A minibinder against a bacterial 4'-phosphopantetheinyl transferase superfamily protein

The site on this bacterial 4'-phosphopantetheinyl transferase superfamily protein sets arginines among tryptophans, leucines and prolines. A binder must therefore cover oily surface beside charged groups that are costly to strip of water.

Target sequence: MTLLTLQVTPGVWVARGERGRWARPDPHPHDRAAAALLPRWRVQEFLASRALLRHLLRTTLPELADEPVLAEEQGRPVLAGAPGTGISISHDGDAVAVAVARHRQVGVDVQQPPDSVPDALLRRCLGTHTPQVATLPQRTRAAEFAWVWTAQEACVKAAGTGLSGRPWAIDIRPGRRRGQWHDFQWISLRDLSRTPLSCAFSAPRPDLDTS

Starting binder: SKMIPEIEPLSEEEIEETGYKYKVILYLEDEGEKREIVVTKALTLAKAEELVKAMNAIIQENKDAIEAGDDTNNLNFTPDELIDIFSWDGKQIP

Co-folded model of the target and the binder:
């Protein structure tokens, strides 16, 4: 399965695709212009991520599909004409993932399982859950670590904090498909994505629901 | 000995190749000599500052836990374990 698209909750959508398939020869003009400023080694992954994002926008919020995508100073993407619409982009290896959220903060993270996970990294990220995972075969242990990490990363991306938000300290129980952290909910797409992939999002803002 | 993360500017060649201007180097300082133990990929200044702050916080928490004899949170890391952790963190920052 090369393309995954779903609405994880009302108003929040996630897509995952393959980098090579989405690095198309006819990028959106705004993305081509932005890519011209990048070193060549970044261009394919950048254009693939933008093409997938615009594909998702065309099918969910088509009025925004042609908006310029800007980077905030911390690197968090925003839509120029709609800063209240959350977007998030992640890539790792041949996997590319994007999320779009109407009136919400959103984070998405995709992670290829590493070849090995040092015990210290497992202990830091899993805490008291470490024994449950540490006894698994190496490949299964690495996959489970990556699942937990994508949920932790999605949460801090949604909050806009990065490493200063201490993603490793977010309590994610191995095997779980959903949970809550502070004002965010998170969902891991375990039965739908071959590559570890998680999304986190804020509650709807009360001011925006006064219609 | 002590671990000291520092922000280092990239060379002109590195900036041209990567499109970023900084990296973080984690040094081990022992008896006045420093050696590099982790070198990150190229980063923006904002991400380099974020990583240094996170590394320093982890180093201090680990020191405090060891001095208190507190192992309840599994946060008593050896120096080699901290190197593994920080190598991961340096690869994860975009």
């Amino acid at each position: 399965m090369t393309l995954l698209t779903l609405q994880v909750t009302p108003g929040v959508w996630v897509a995952r695709g393959e980098r090579g398939r989405w690095a198309r020869p006819d990028p959106h003009p705004h993305d081509r212009a932005a890519a011209a400023l990048l070193p060549r080694w970044r261009v394919q992954e950048f254009l693939a991520s933008r093409a997938l994002l615009r594909h998702l926008l065309r099918t969910t919020l088509p009025e925004l599909a042609d908006e310029p995508v800007l980077a905030e100073e911390q690197g968090r993407p925003v839509l120029a004409g709609a800063p209240g619409t959350g977007i998030s982009i992640s890539h790792d290896g041949d996997a590319v993932a994007v999320a779009v959220a109407r009136h919400r903060q959103v984070g998405v993270d995709v992670q290829q399982p590493p070849d090995s996970v040092p015990d210290a990294l497992l202990r830091r990220c899993l805490g008291t859950h470490t024994p449950q995972v540490a006894t698994l075969p190496q490949r299964t242990r690495a996959a489970e670590f990556a699942w937990v990490w994508t949920a932790q990363e999605a949460c801090v991306k949604a909050a806009g904090t990065g490493l200063s938000g201490r993603p490793w300290a977010i309590d994610i129980r191995p095997g779980r498909r959903r949970g809550q952290w502070h004002d965010f909910q998170w969902i891991s797409l375990r039965d739908l994505s071959r590559t570890p992939l998680s999304c986190a999002f804020s509650a709807p803002r009360p001011d925006l629901d006064t219609s | 000995s002590k671990m000291i993360p520092e922000i280092e500017p990239l060379s002109e060649e590195e900036i041209e190749e990567t499109g970023y201007k900084y990296k973080v180097i984690l040094y081990l300082e022992d008896e006045g000599e420093k050696r590099e133990i982790v070198v990150t990929k190229a980063l923006t200044l904002a991400k380099a500052e974020e990583l240094v702050k996170a590394m320093n916080a982890i180093i201090q928490e680990n020191k405090d836990a060891i001095e208190a004899g507190d192992d309840t949170n599994n946060l008593n890391f050896t120096p080699d374990e901290l190197i593994d952790i920080f190598s991961w963190d340096g690869k994860q920052i975009p």

The binder has 94 residues, so higher numbers always belong to the target, and lower-numbered target residues are identified as such. Its second helix lies against Gly162, Leu163, Arg166 and Trp168, while its third helix and the preceding loop cover Ala120, Arg123, Arg124 and Trp149. Structures and outcomes are computed, not measured, with each swap judged by how a structure prediction model rates the interface.

1. The first variant changes aspartate 89 to glutamine in the third helix, where the aspartate forms a salt bridge with Arg124. Predicted binding is reduced, and the starting design stays. Gln89 only grazes Arg124, Leu163 and Trp168, and Gln92 loses its hydrogen bond to Trp149. A neutral amide is probably a poor substitute for the arginine's countercharge.

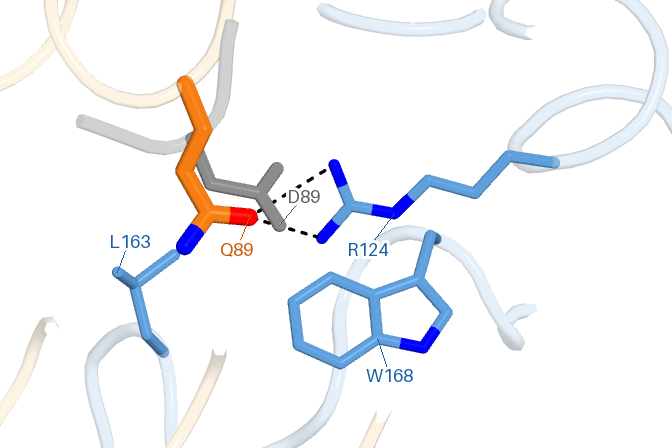
Aspartate 89 to glutamine near Arg124, Leu163 and Trp168, with the old side chain gray, the new one orange and target residues blue. In every panel, a dashed line is a polar contact in that particular model; the text goes by what most predictions agree on, which may be fewer bonds.

2. Swapping glutamate 81 to tyrosine replaces a third-helix residue that rests on Ala120 and pairs with Arg123. The modelled interaction gets much weaker, and the swap is dropped. The binder can no longer be placed reliably, so the tyrosine's contacts are unknown, though loss of the salt bridge is a plausible cause.

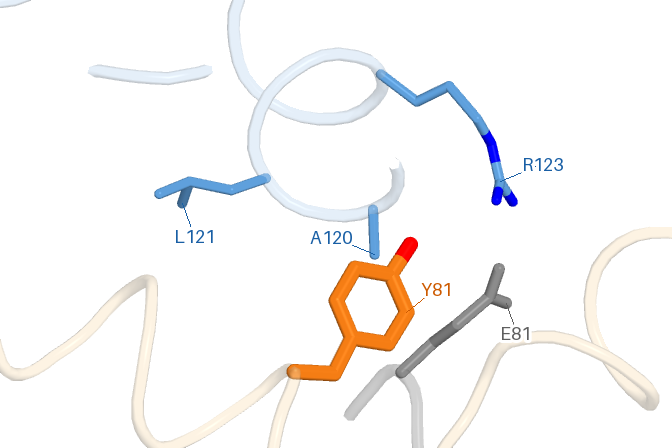
Glutamate 81 to tyrosine, laid onto the earlier design's pose, with Ala120, Leu121 and Arg123.

3. At the binder's C-terminus, proline 94 to asparagine alters a residue with no lasting target contact. Predicted binding is improved, making this the best design so far. The backbone of Asn94 hydrogen-bonds to the target's Arg42, perhaps because removing the proline ring frees the chain end to turn toward it.

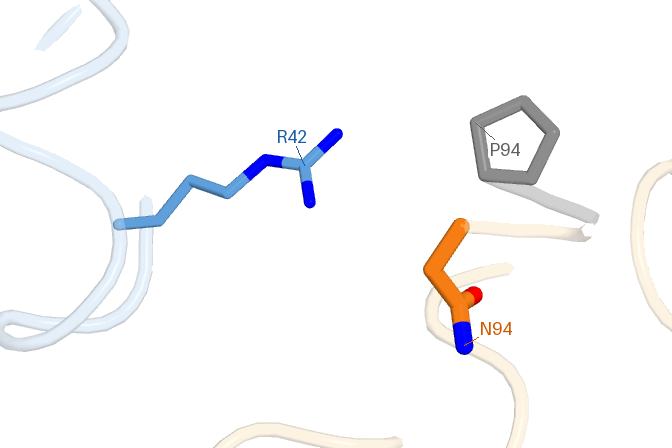
Proline 94 to asparagine beside the target's Arg42.

4. Two loop swaps come together, asparagine 76 to tryptophan and phenylalanine 77 to valine. The asparagine's backbone hydrogen-bonds to Arg123, and the phenyl ring lies across Ala120, Arg123 and Arg124. The predicted effect is strongly negative, and neither is kept. Trp76 merely brushes Arg123, as Val77 does Arg124. Valine is probably too short to replace the ring, but either swap could be responsible.

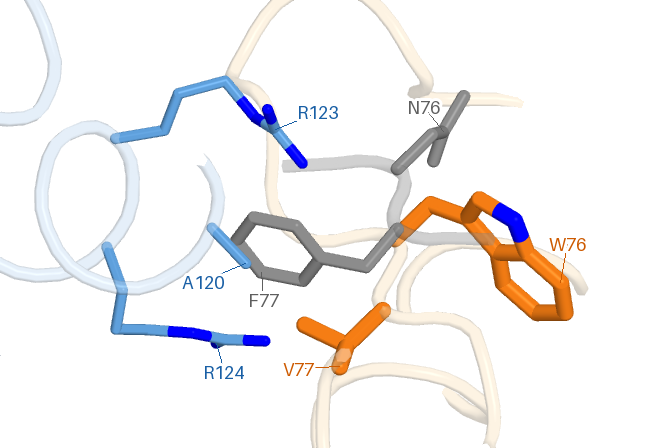
Asparagine 76 to tryptophan and phenylalanine 77 to valine, with Ala120, Arg123 and Arg124.

5. This variant combines isoleucine 58 to threonine, in the second helix, with asparagine 74 to proline, in the loop. The isoleucine leans on Trp168, while the asparagine skims Arg123 and Gly127. The modelled interaction gets stronger, and both swaps join Asn94 in the best design so far. Thr58 lies against Arg124 and hydrogen-bonds to it. Pro74 settles on Arg123 and Gly127, with a backbone hydrogen bond to the arginine. A new polar partner and a stiffer loop may both help.

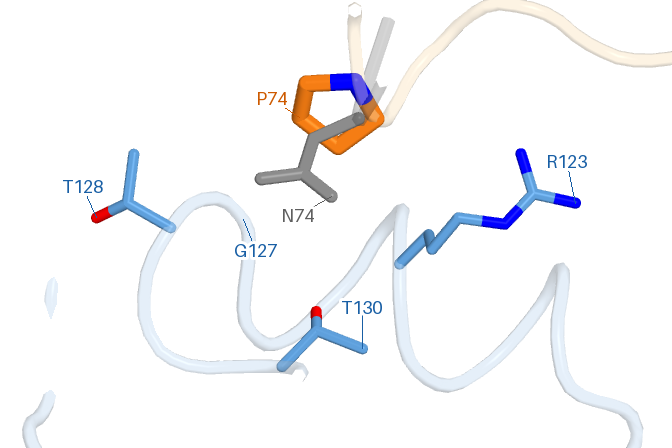
Asparagine 74 to proline near Arg123 and Gly127.

6. In the third helix, isoleucine 85 to valine accompanies aspartate 89 to leucine. The isoleucine touches Ala120 and Arg124, and the aspartate pairs with Arg124 and meets Leu163. The variant is inferior by the score and is set aside. Val85 keeps the same partners, while Leu89 contacts Leu163 and Trp168. The added nonpolar contact seems not to repay the lost charge, even though Glu61 now pairs with Arg124, and the smaller valine may also cost something.

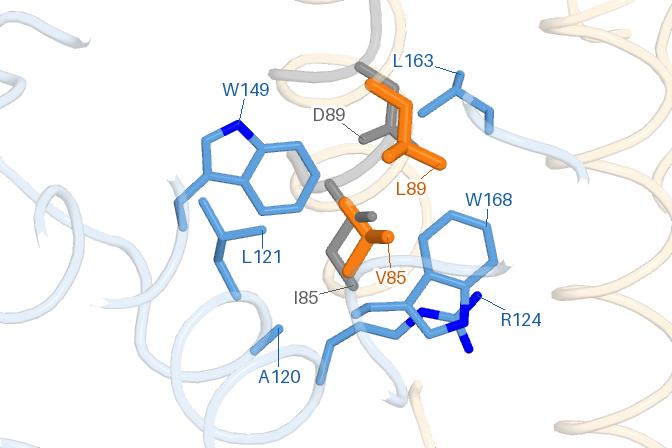
Isoleucine 85 to valine and aspartate 89 to leucine, with Ala120, Arg124, Leu163 and Trp168.

7. Next come glutamate 50 to phenylalanine and proline 74 to leucine. The glutamate, in the second helix, covers Gly162 and Leu163 and hydrogen-bonds to the latter's backbone, while the proline meets Arg123 and Gly127. Predicted binding is greatly reduced, and both are discarded. The binder shifts, with Phe50 against Leu121, Phe145 and Trp149 and Leu74 lacking a stable partner. The new ring may draw the binder toward that hydrophobic patch, although the loop swap could also loosen the pose.

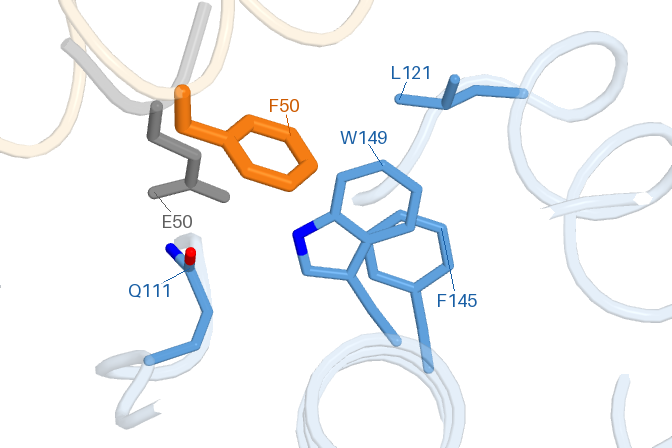
Glutamate 50 to phenylalanine, with the old binder laid onto the new pose, near Leu121, Phe145 and Trp149.

8. Phenylalanine 77 to methionine replaces the ring spanning Ala120, Arg123 and Arg124. The swap is expected to reduce affinity and is not retained. Met77 reaches only Ala120, which suggests that a flexible chain cannot match a flat aromatic face against the arginines.

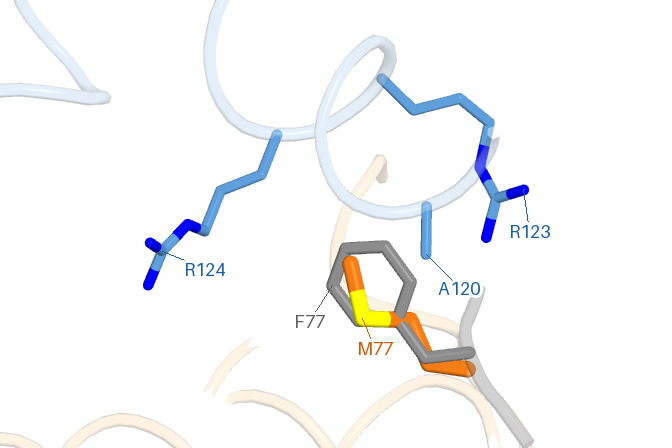
Phenylalanine 77 to methionine beside Ala120, Arg123 and Arg124.

9. Threonine 58 to leucine changes the second-helix residue that hydrogen-bonds to Arg124. The modelled interaction gets weaker, so threonine stays. Leu58 finds no consistent partner, and nearby Lys53, Ala54 and Ala57 lose contact with Ser164, Trp168 and Arg166, respectively. A small hydroxyl-bearing side chain appears to fit here better than a bulkier hydrocarbon.

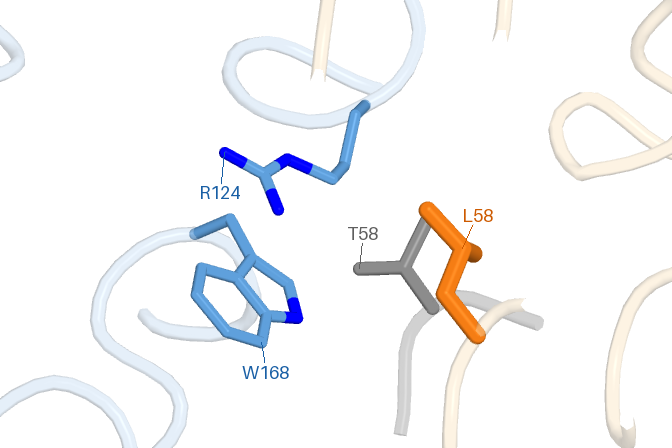
Threonine 58 to leucine near Arg124 and Trp168.

10. Threonine 58 to leucine, facing Arg124, is now paired with threonine 72 to serine, at a loop position without a regular target contact. The predicted effect is negative, and neither is adopted. Leu58 scarcely reaches Arg124, and Ser72 remains unengaged. Given the previous variant, the leucine is the likelier cause.

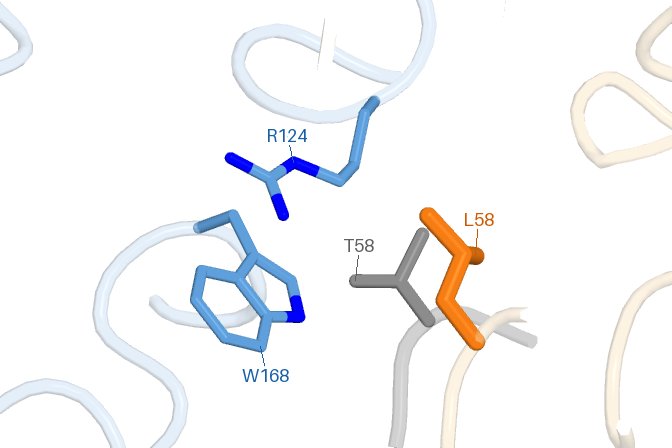
Threonine 58 to leucine in the paired variant, with Arg124 and Trp168.

11. Glutamate 50 to tyrosine replaces the side chain lying over Gly162 and Leu163. The variant is inferior by the score, and glutamate is retained. Tyr50 touches the target's Gln74 and hydrogen-bonds to the backbone from Thr161 to Ser164, while Lys53 and Ala54 lose contacts. These changes do not clearly explain the result, though fitting the ring may disturb the rest of the helix.

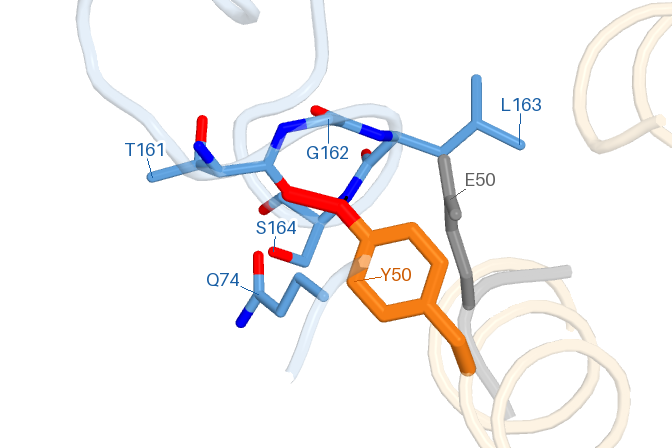
Glutamate 50 to tyrosine beside the target's Gln74 and Thr161 through Ser164.

12. Isoleucine 85 to aspartate puts a charge where a hydrocarbon meets Ala120 and Arg124. Predicted binding is sharply reduced, and the swap is rejected. Asp85 forms a salt bridge with Arg124 but leaves Ala120, and the binder shifts. The new ion pair probably cannot make up for lost nonpolar packing and the cost of dehydrating a carboxylate.

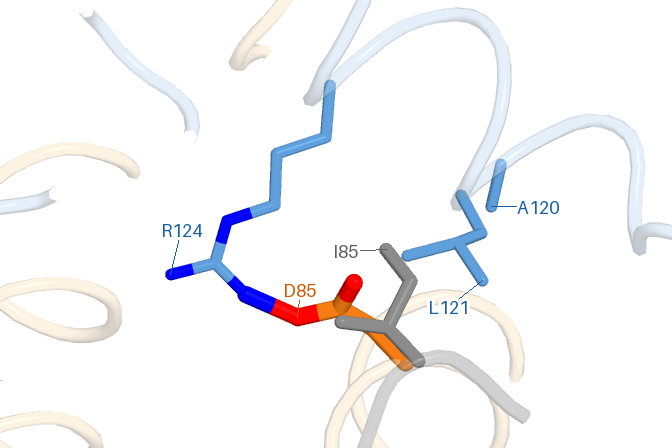
Isoleucine 85 to aspartate near Ala120, Leu121 and Arg124.

13. Tyrosine 20 to tryptophan is combined with glutamate 61 to leucine. The loop tyrosine rests on the target's Trp41, and the second-helix glutamate pairs with Arg166 and hydrogen-bonds to Trp168. Predicted binding is essentially unchanged, and the best design so far stands. Trp20 keeps the tyrosine's partner, while Leu61 only brushes Arg124 and Trp168. The glutamate's polar contacts may be dispensable, unless the two swaps offset each other.

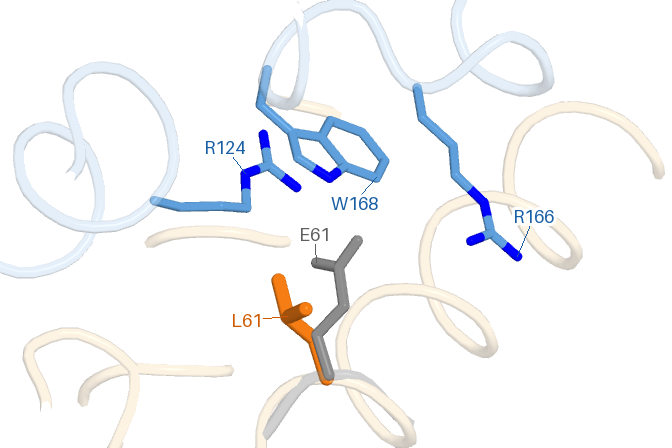
Glutamate 61 to leucine with Arg124, Arg166 and Trp168.

14. Phenylalanine 77 to aspartate comes with asparagine 94 to glutamate. The ring covers Ala120, Arg123 and Arg124, and the asparagine's backbone bonds to the target's Arg42. The modelled interaction gets far weaker, and both are dropped. Neither acid holds a contact with the target, suggesting that nearby arginines are not enough to make a position suit negative charge.

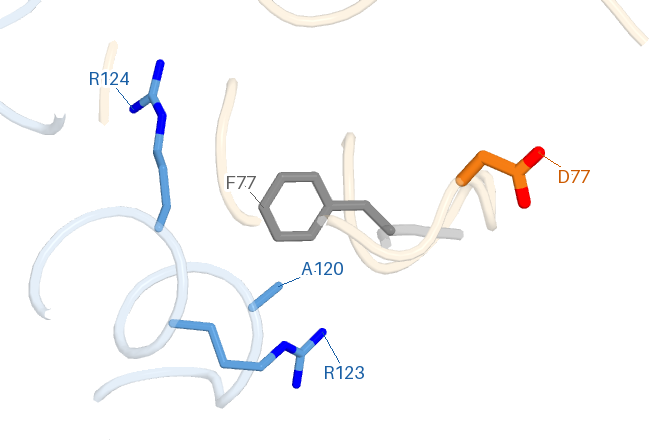
Phenylalanine 77 to aspartate near Ala120, Arg123 and Arg124.

15. Leucine 43 to arginine alters a loop contact with the target's Pro39, while phenylalanine 77 to histidine alters the ring over Ala120, Arg123 and Arg124. The pair is expected to reduce affinity and is not carried forward. Arg43 still touches the proline but sits close to the target's Arg42, and His77 retains only Ala120. Charge repulsion and a smaller, more polar ring may both contribute.

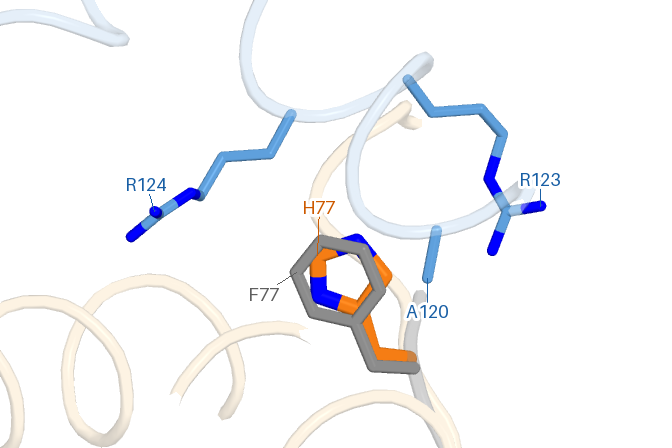
Phenylalanine 77 to histidine with Ala120, Arg123 and Arg124.

16. Threonine 18 to serine and threonine 40 to serine each remove a methyl group. The former, in the first helix, hydrogen-bonds through its backbone to the target's Trp41, and the latter, in a strand, has no settled target contact. Predicted binding is about the same, and the threonines stay. Ser18 preserves the bond and Ser40 remains unengaged, so neither methyl seems important.

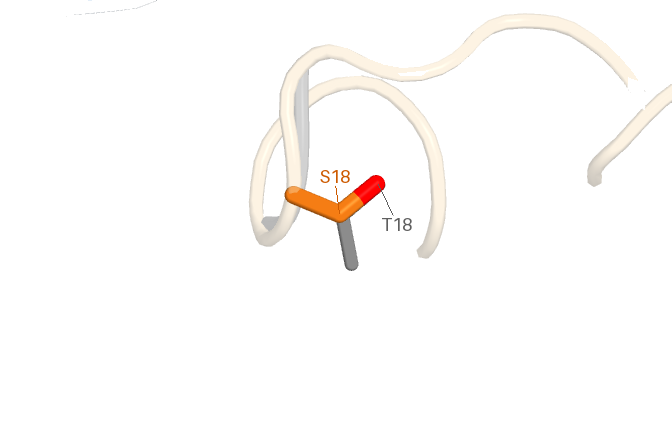
Threonine 18 to serine, with no target residue near enough to draw.

17. Glutamate 61 to tyrosine is paired with aspartate 89 to alanine, replacing the salt-bridge partners of Arg166 and Arg124, respectively. The predicted effect is negative, and neither is kept. Tyr61 makes no persistent contact, and Ala89 just grazes Leu163. Since every variant lacking Asp89 fares worse, whereas one lacking Glu61 holds level, the alanine is the likelier cause.

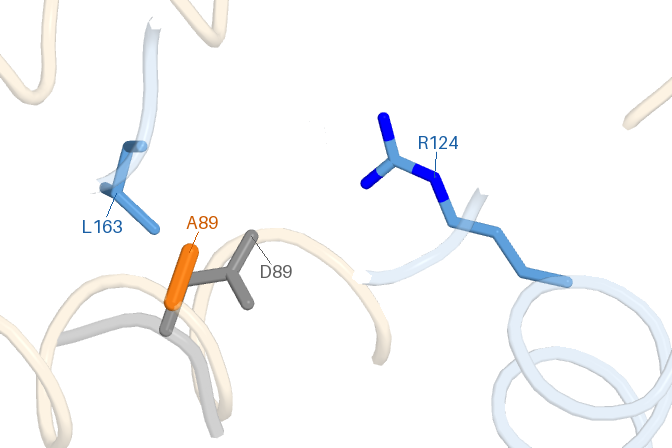
Aspartate 89 to alanine beside Arg124 and Leu163.

The best design overall is variant 5, which carries isoleucine 58 to threonine, asparagine 74 to proline and proline 94 to asparagine. It is far superior to the start by the score, and its interface is predicted with confidence.

Final binder: SKMIPEIEPLSEEEIEETGYKYKVILYLEDEGEKREIVVTKALTLAKAEELVKAMNATIQENKDAIEAGDDTNPLNFTPDELIDIFSWDGKQIN

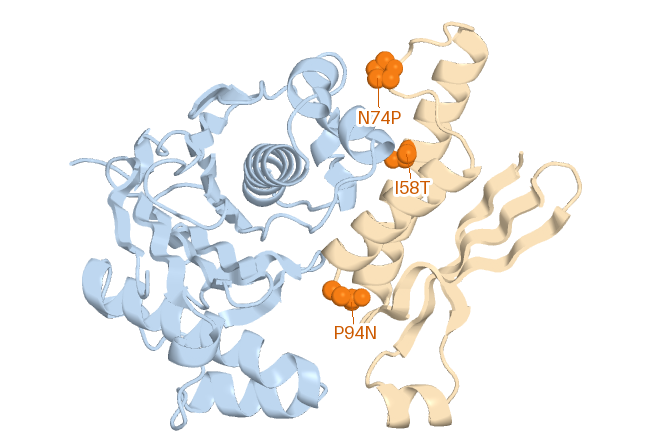
The final complex, with the target pale blue, the binder pale orange and the side chains that differ from the start as orange spheres.

The predictions favor a binder that surrounds Arg123 and Arg124 with both nonpolar surface and polar partners. That means a phenyl ring at 77, a branched hydrocarbon at 85, carboxylates at 81 and 89, and a small hydroxyl-bearing residue at 58. They also favor glutamate at 50 and asparagine over proline at 94. Proline at 74 belongs to the preferred combination, although its own share is untested. Trp88 lies against Leu121, Phe145 and Trp149 but is never varied, while positions 18, 20, 40 and 61 appear to tolerate some change.

The same predictions argue against replacing the ring at 77, removing the charge at 81 or 89, and placing aromatic bulk at 50, leucine at 58 or an acid at 85. Positive charge near the target's Arg42 is also suspect. On this arginine-rich site, acids are expected to help where they can reach a partner without displacing nonpolar packing.